The binder covered a stretch of the archaeal RNA polymerase subunit Rpo4 made up of an exposed strand near the N-terminus and the helices beside it. Its first strand paired with the target's strand, while its other strands and first helix lay against the helices.

Target sequence: MIGKRVLSQEPVTLAEVKELTEAREKEGELTYEQTLTMDYCNKFAKLDKKKAEELIAEVEGLEKLSRRHAISLSDLLPSNADEIKLLFSKEHFVLSDEEISKLLDIVGKYKG

Starting binder, a 68-residue minibinder: DEEEREAFEAFLEASDMSEEDAEIAREIFEEYLEENGDSRRPTAVATTREDGNTWVLLPGIVALFKPN

Predicted starting complex, target first:
């Protein structure tokens, strides 16, 4: 068991995790940890999977950003420049004011 | 950090995981902290192992999804 190899490890949107838990629930009663996972996604997932994927595609259009960055934006939907700066404060790059403004425009299309 | 580890251990104690599964969950949790410790809002991570099991990690939670 301890020696089993990881085949993949990838970031995923809360929307995707939500669909996974809902699909699992159709097969039978959720375990304790699966119930907590579903509750977390119900509380914090802001976009359905289709909209999250659309946002991700737009964000990946920026050269500095990758899929994991786009996933973070889809989960969080930051409201202002300071939230975006904080979200990426530990990255190897710094976003320009223009790039931040573009991200706010993208995210704004999906905020309620 | 120490508060997150304490919360995770309490979560594991409340879960019905076998000792074997709990050990795997701890390994996944530690890898998550190492890779996402610098992030302000870490993303969920899906880990697929050779046995086909998918482990989904969220802040303070790890869940196993077995293949059907």
């Amino acid at each position: 068991m301890i020696g089993k190899r990881v085949l993949s490890q990838e970031p995923v949107t809360l929307a995707e995790v939500k669909e996974l838990t809902e699909a699992r629930e159709k097969e039978g009663e959720l375990t304790y940890e699966q119930t907590l996972t579903m509750d977390y996604c119900n509380k914090f997932a802001k976009l359905d999977k289709k909209k999250a994927e659309e946002l991700i595609a737009e964000v990946e259009g920026l050269e500095k950003l990758s899929r994991r960055h786009a996933i973070s934006l889809s989960d969080l939907l930051p409201s202002n420049a300071d939230e975006i700066k904080l979200l990426f404060s530990k990255e190897h790059f710094v976003l320009s004011d223009e790039e931040i403004s573009k991200l706010l425009d993208i995210v704004g299309k999906y905020k309620g | 950090d120490e508060e997150e580890r304490e919360a995770f251990e309490a979560f594991l104690e409340a879960s019905d995981m076998s000792e074997e599964d709990a050990e795997i969950a701890r390994e996944i949790f530690e890898e998550y902290l190492e890779e996402n410790g610098d992030s302000r809002r870490p993303t969920a991570v899906a880990t697929t192992r050779e046995d086909g099991n998918t482990w989904v990690l969220l802040p303070g939670i790890v869940a196993l999804f077995k293949p059907n």

Every structure and change in binding described here was predicted by computation, not measured. Each design made replacements in the binder and was compared with the working design, the best one up to that point.

## Design 1: T48V and R49Y

Against the target, the T48V and R49Y variant was predicted to perform better than the starting binder. In the first strand, V48 kept threonine's backbone hydrogen bonds to target L7 and S8. Y49 gave up arginine's hydrogen bond to the backbone of target K4, but still touched K4 and V6 and reached M1, as did binder I24. Removing a positive charge beside a lysine may have helped, as may valine's preference for strands. The pair became part of the working design.

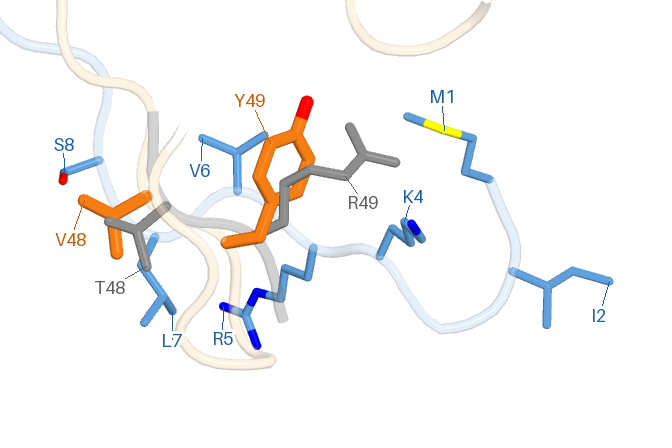
T48V and R49Y beside target M1 and K4 to S8, with old side chains in gray, new ones in orange and target residues in blue. In every panel, a dashed line is a polar contact in that particular model; a bond that most other predictions lack is treated as absent in the text.

## Design 2: Y49F and E50R

With Y49F and E50R, the computed result was far worse than the working design. No reliable binding arrangement emerged. Binder E50, just past the first strand, had formed backbone hydrogen bonds with target R5 and rested against R5 and L7. Arginine there could repel R5, although the loss of the Y49 hydroxyl could not be assessed separately.

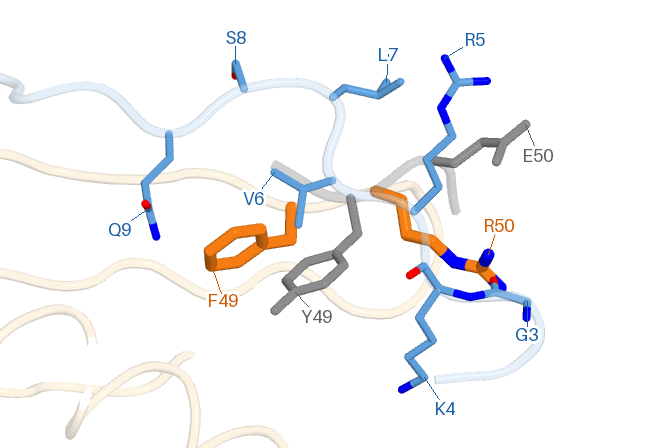
Y49F and E50R, laid onto the earlier design's pose, near target K4 to L7.

## Design 3: E50N and A63M

The E50N and A63M changes seemed to hurt predicted binding greatly. The binder could not be placed with confidence. Asparagine removed the negative charge beside target R5, while methionine lengthened a third-strand side chain that had sat against target E33 and Q34. Lost attraction and crowding were both plausible causes.

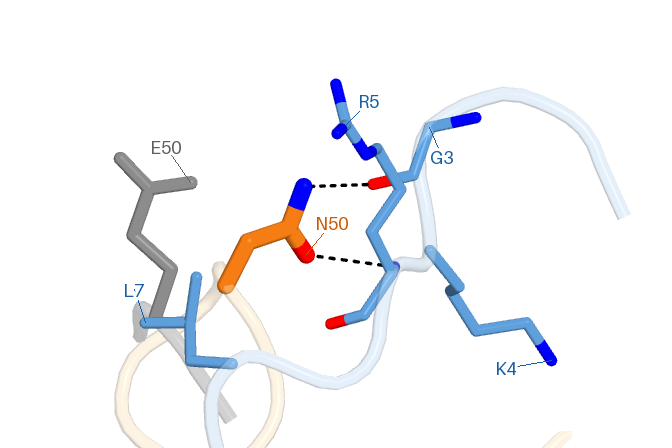
E50N beside target K4, R5 and L7.

## Design 4: A63D and N68T

In terms of predicted binding, A63D with N68T was a large step backward. The modelled complex was too uncertain to read. Aspartate would put a negative charge next to target E33, and threonine might not preserve the hydrogen bond from the binder's terminal N68 to target E27.

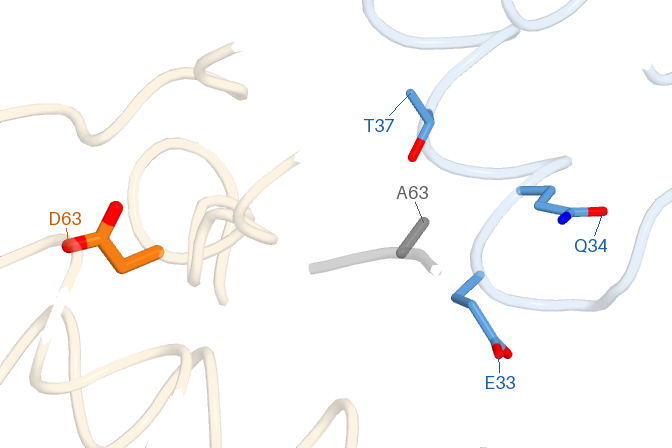
A63D, laid onto the earlier design's pose, with target E33, Q34 and T37.

## Design 5: R41H

The R41H variant was predicted to perform on par with the working design. In a binder loop, arginine had only grazed target L87; histidine settled against it and made a backbone hydrogen bond to target S72. Binder S15 and R40 gained contacts with target E33 and L87, respectively, but binder T43 lost its hydrogen bond to S72. Gains and losses may have cancelled, and the replacement was not kept.

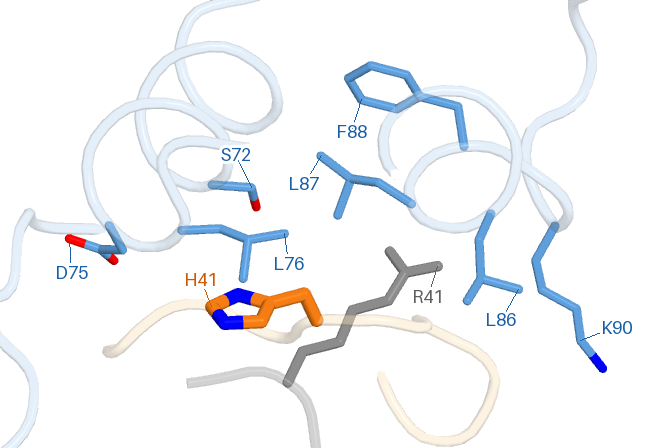
R41H among target S72, L76 and L87.

## Design 6: M17N and R41M

For M17N with R41M, the prediction came out worse than the working design. Binder loop residue M17 had rested on target E33, but neither new side chain held a steady contact. Binder F11 also lost target Y32, E33 and L36, and binder D21 came near the like charge of E33. New backbone hydrogen bonds to target Q9 apparently did not compensate.

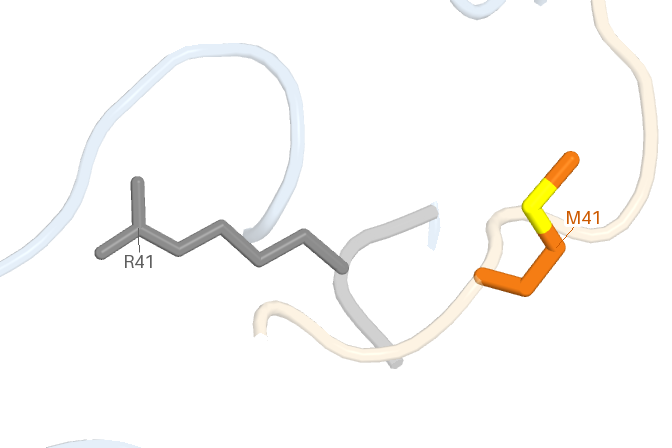
R41M, with the old binder laid onto the new pose and no target residue close enough to draw.

## Design 7: E31V and A46P

The E31V and A46P changes appeared to do major harm to modelled binding. No dependable complex was obtained. E31, in the binder's second helix, had only brushed target Q9, whereas first-strand A46 had paired its backbone with target E10 and touched V12. Proline lacks a backbone NH and distorts strands, making it the likelier cause.

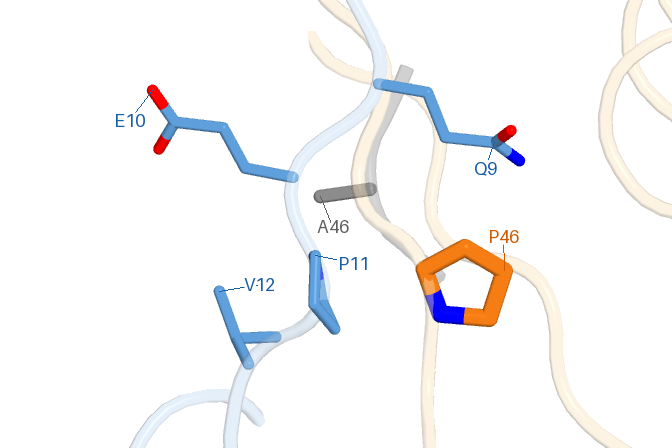
A46P beside target Q9, E10, P11 and V12.

## Design 8: F11R and L58Y

For predicted binding, F11R with L58Y was a severe setback. The binder's position became uncertain. F11, in its first helix, had lain against target Y32, E33 and L36, and L58, in its second strand, against target T37 and Y40. A charge at the first site or a bulky ring at the second could have disrupted this largely nonpolar packing.

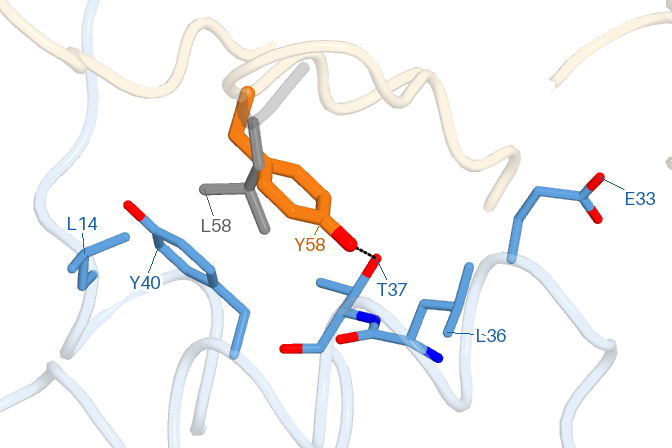
L58Y among target L14, L36, T37 and Y40.

## Design 9: R41H and K66P

Against the target, the R41H and K66P variant was predicted to outperform the working design. H41 nestled against target L76 and L87. Binder K66, in the loop after the third strand, had held no steady contact, but P66 made a backbone hydrogen bond to target R24, which binder N68 also engaged. Binder S15 gained target E33, while contacts with target Y32 and a hydrogen bond to S72 were lost.

Since R41H alone had been neutral, proline probably supplied the gain, alone or with histidine, perhaps by stiffening the tail. Both replacements were carried forward.

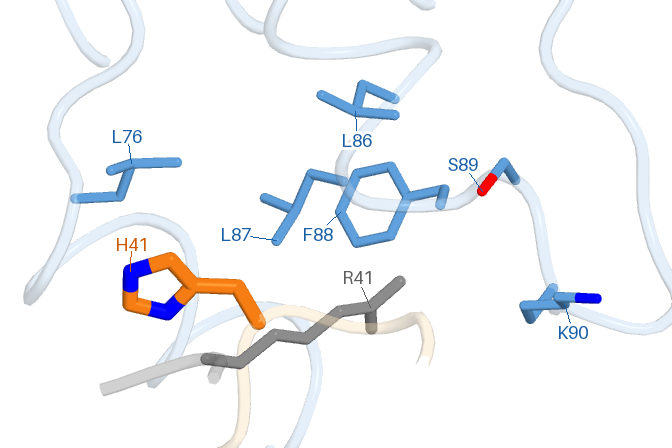
R41H beside target L76, L87 and K90.

## Design 10: F11W

With F11W, the computed outcome fell far below the working design. Phenylalanine had touched target E33 and L36; tryptophan kept only E33, and binder S15 lost its own contact with that residue. The larger ring probably could not fit against L36.

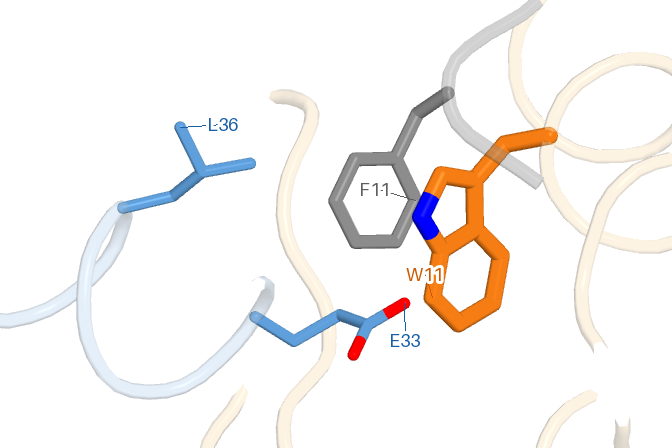
F11W with target E33 and L36.

## Design 11: D16R and L58Q

The D16R and L58Q changes seemed to weaken predicted binding. Binder loop residue D16 had only skimmed target E33, and arginine made no lasting contact despite its opposite charge. Q58 still met target T37 and Y40, so the contacts explained little, though a polar amide may suit that surface less well than leucine.

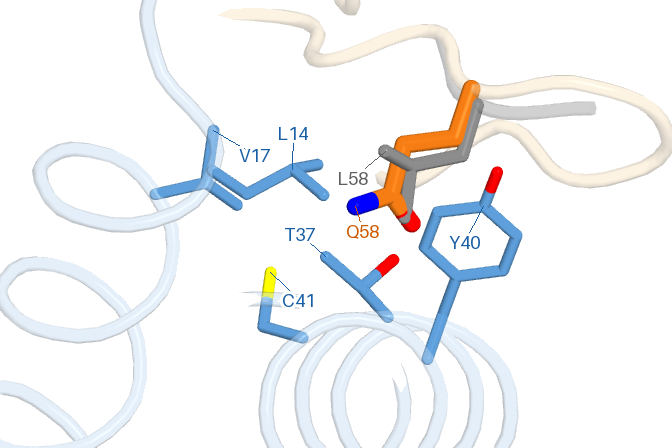
L58Q near target V17, T37 and Y40.

## Design 12: M17K and I24Y

In terms of modelled binding, M17K with I24Y was a step backward. K17 exchanged methionine's packing on target E33 for a salt bridge, while binder S15 lost touch with E33. In the second helix, Y24 met target K4 as isoleucine had. An exposed salt bridge may have been worth less than the packing it displaced, but tyrosine could also have been responsible.

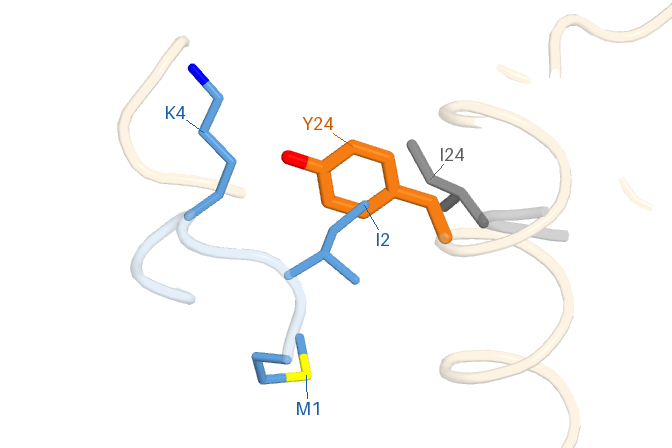
I24Y beside target M1, I2 and K4.

## Design 13: R40K and D51P

The R40K and D51P variant was predicted to perform worse than the working design. Binder R40 had lightly touched target L87 and K90, and lysine lay against L86 instead. In the loop after the first strand, P51 touched target L7 but gave up aspartate's salt bridge to K4. Binder E50 lost its contacts with target R5 and L7, including the backbone pairing, suggesting that proline had bent this loop away.

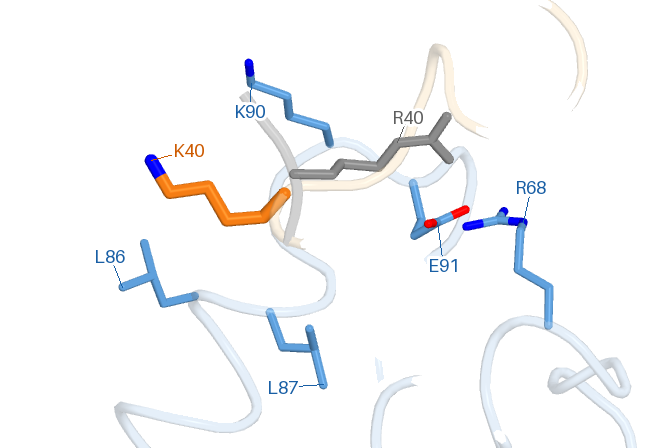
R40K near target L86, L87 and K90.

## Design 14: E20R and A63L

For E20R with A63L, the prediction was far worse than the working design. No trustworthy placement was found. E20, in the binder's second helix, had scarcely reached target M1, whereas A63 had sat directly against target E33 and Q34. Crowding by leucine was the more natural suspect, although the charge reversal was not tested alone.

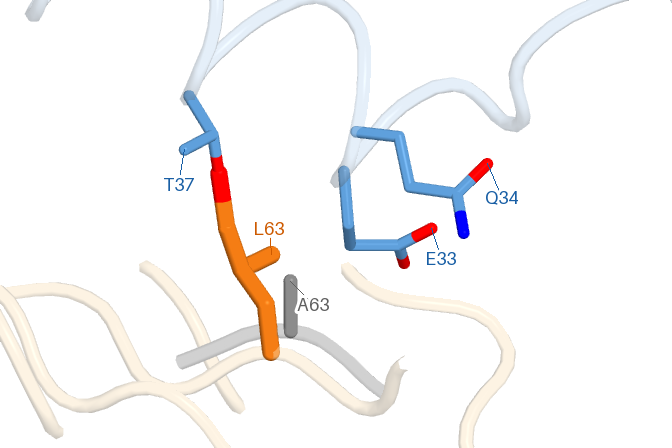
A63L facing target E33, Q34 and T37.

## Design 15: M17V and A63P

The M17V and A63P changes appeared to damage predicted binding badly. The complex again lacked a reliable arrangement. Valine shortened the binder's reach toward target E33, and proline could have distorted the third strand, where binder L64 made a backbone hydrogen bond to target Q34.

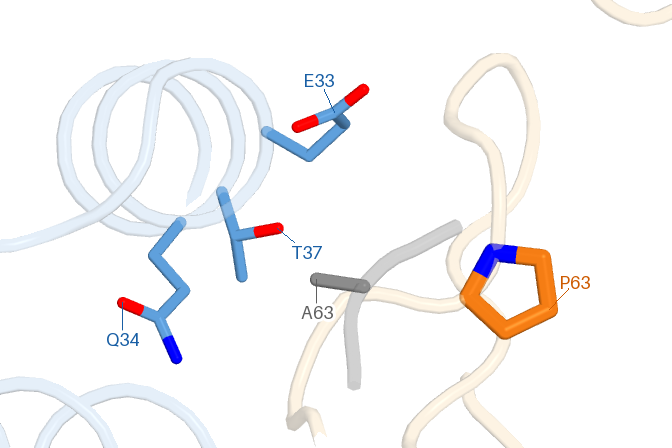
A63P beside target E33, Q34 and T37.

## Design 16: V48T and P66K

In predicted binding, V48T with P66K, which restored two starting residues, lost ground to the working design. T48 kept the backbone pairing with target L7 and S8 but lost valine's packing on L7, and binder T47 no longer rested on target Q9. K66 retained the backbone hydrogen bond to target R24, so that bond did not require proline. Poorer nonpolar contact or a looser tail could explain the decline.

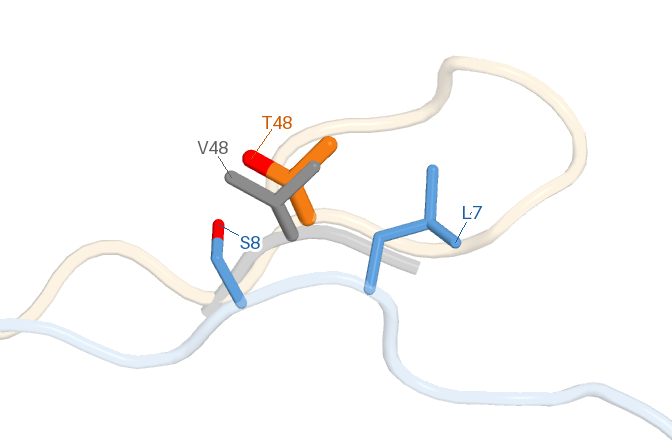
V48T with target L7 and S8.

## Design 17: F11M

Against the target, the F11M variant was predicted to do better than the working design. Methionine kept the contacts with target E33 and L36, and nearby binder A14 regained target Y32, although binder S15 and T47 lost packing on target E33 and Q9. A slimmer, flexible side chain may have let the first helix seat more comfortably, consistent with the poor showing of tryptophan. The replacement was kept.

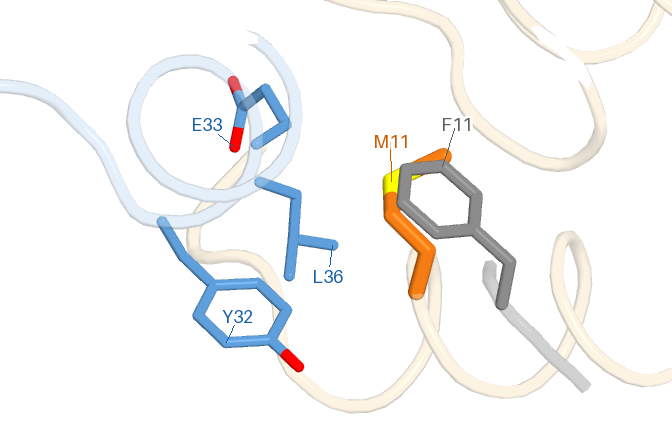
F11M among target Y32, E33 and L36.

## What the target favored

The best design overall carried F11M, R41H, T48V, R49Y and K66P. It was predicted to bind far better than the starting binder, with a confidently modelled interface.

Final binder: DEEEREAFEAMLEASDMSEEDAEIAREIFEEYLEENGDSRHPTAVATVYEDGNTWVLLPGIVALFPPN

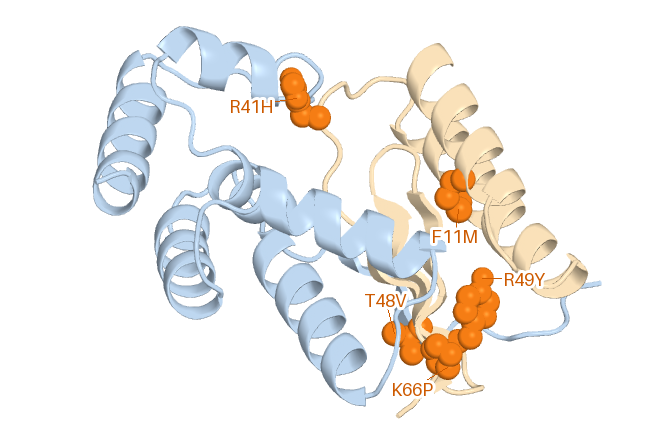
The whole final complex, with the target pale blue, the binder pale orange and the side chains that differ from the start as orange spheres.

The predictions favored unbroken backbone pairing between binder residues 44 to 50 and the target stretch from R5 to V12. Along it, they preferred valine at binder position 48, tyrosine at 49, and acidic residues at 50 and 51 facing target R5 and K4. Designs with proline at 46 or 51 fared poorly.

On the target's helices, they favored nonpolar side chains of the right size: binder M11 against target L36, M17 against target E33, L58 against target T37 and Y40, and a small A63 against target E33 and Q34. Binder F65, never varied, covered target L20, T21 and R24. At the edges, binder P66 near target R24 was favored together with H41 against target L76 and L87.

The clearest thing to avoid was tryptophan at binder position 11. Every design that replaced A63 was also predicted to be far worse, and none that replaced M17, E50 or L58 improved, though each of these carried a second replacement that could share the blame.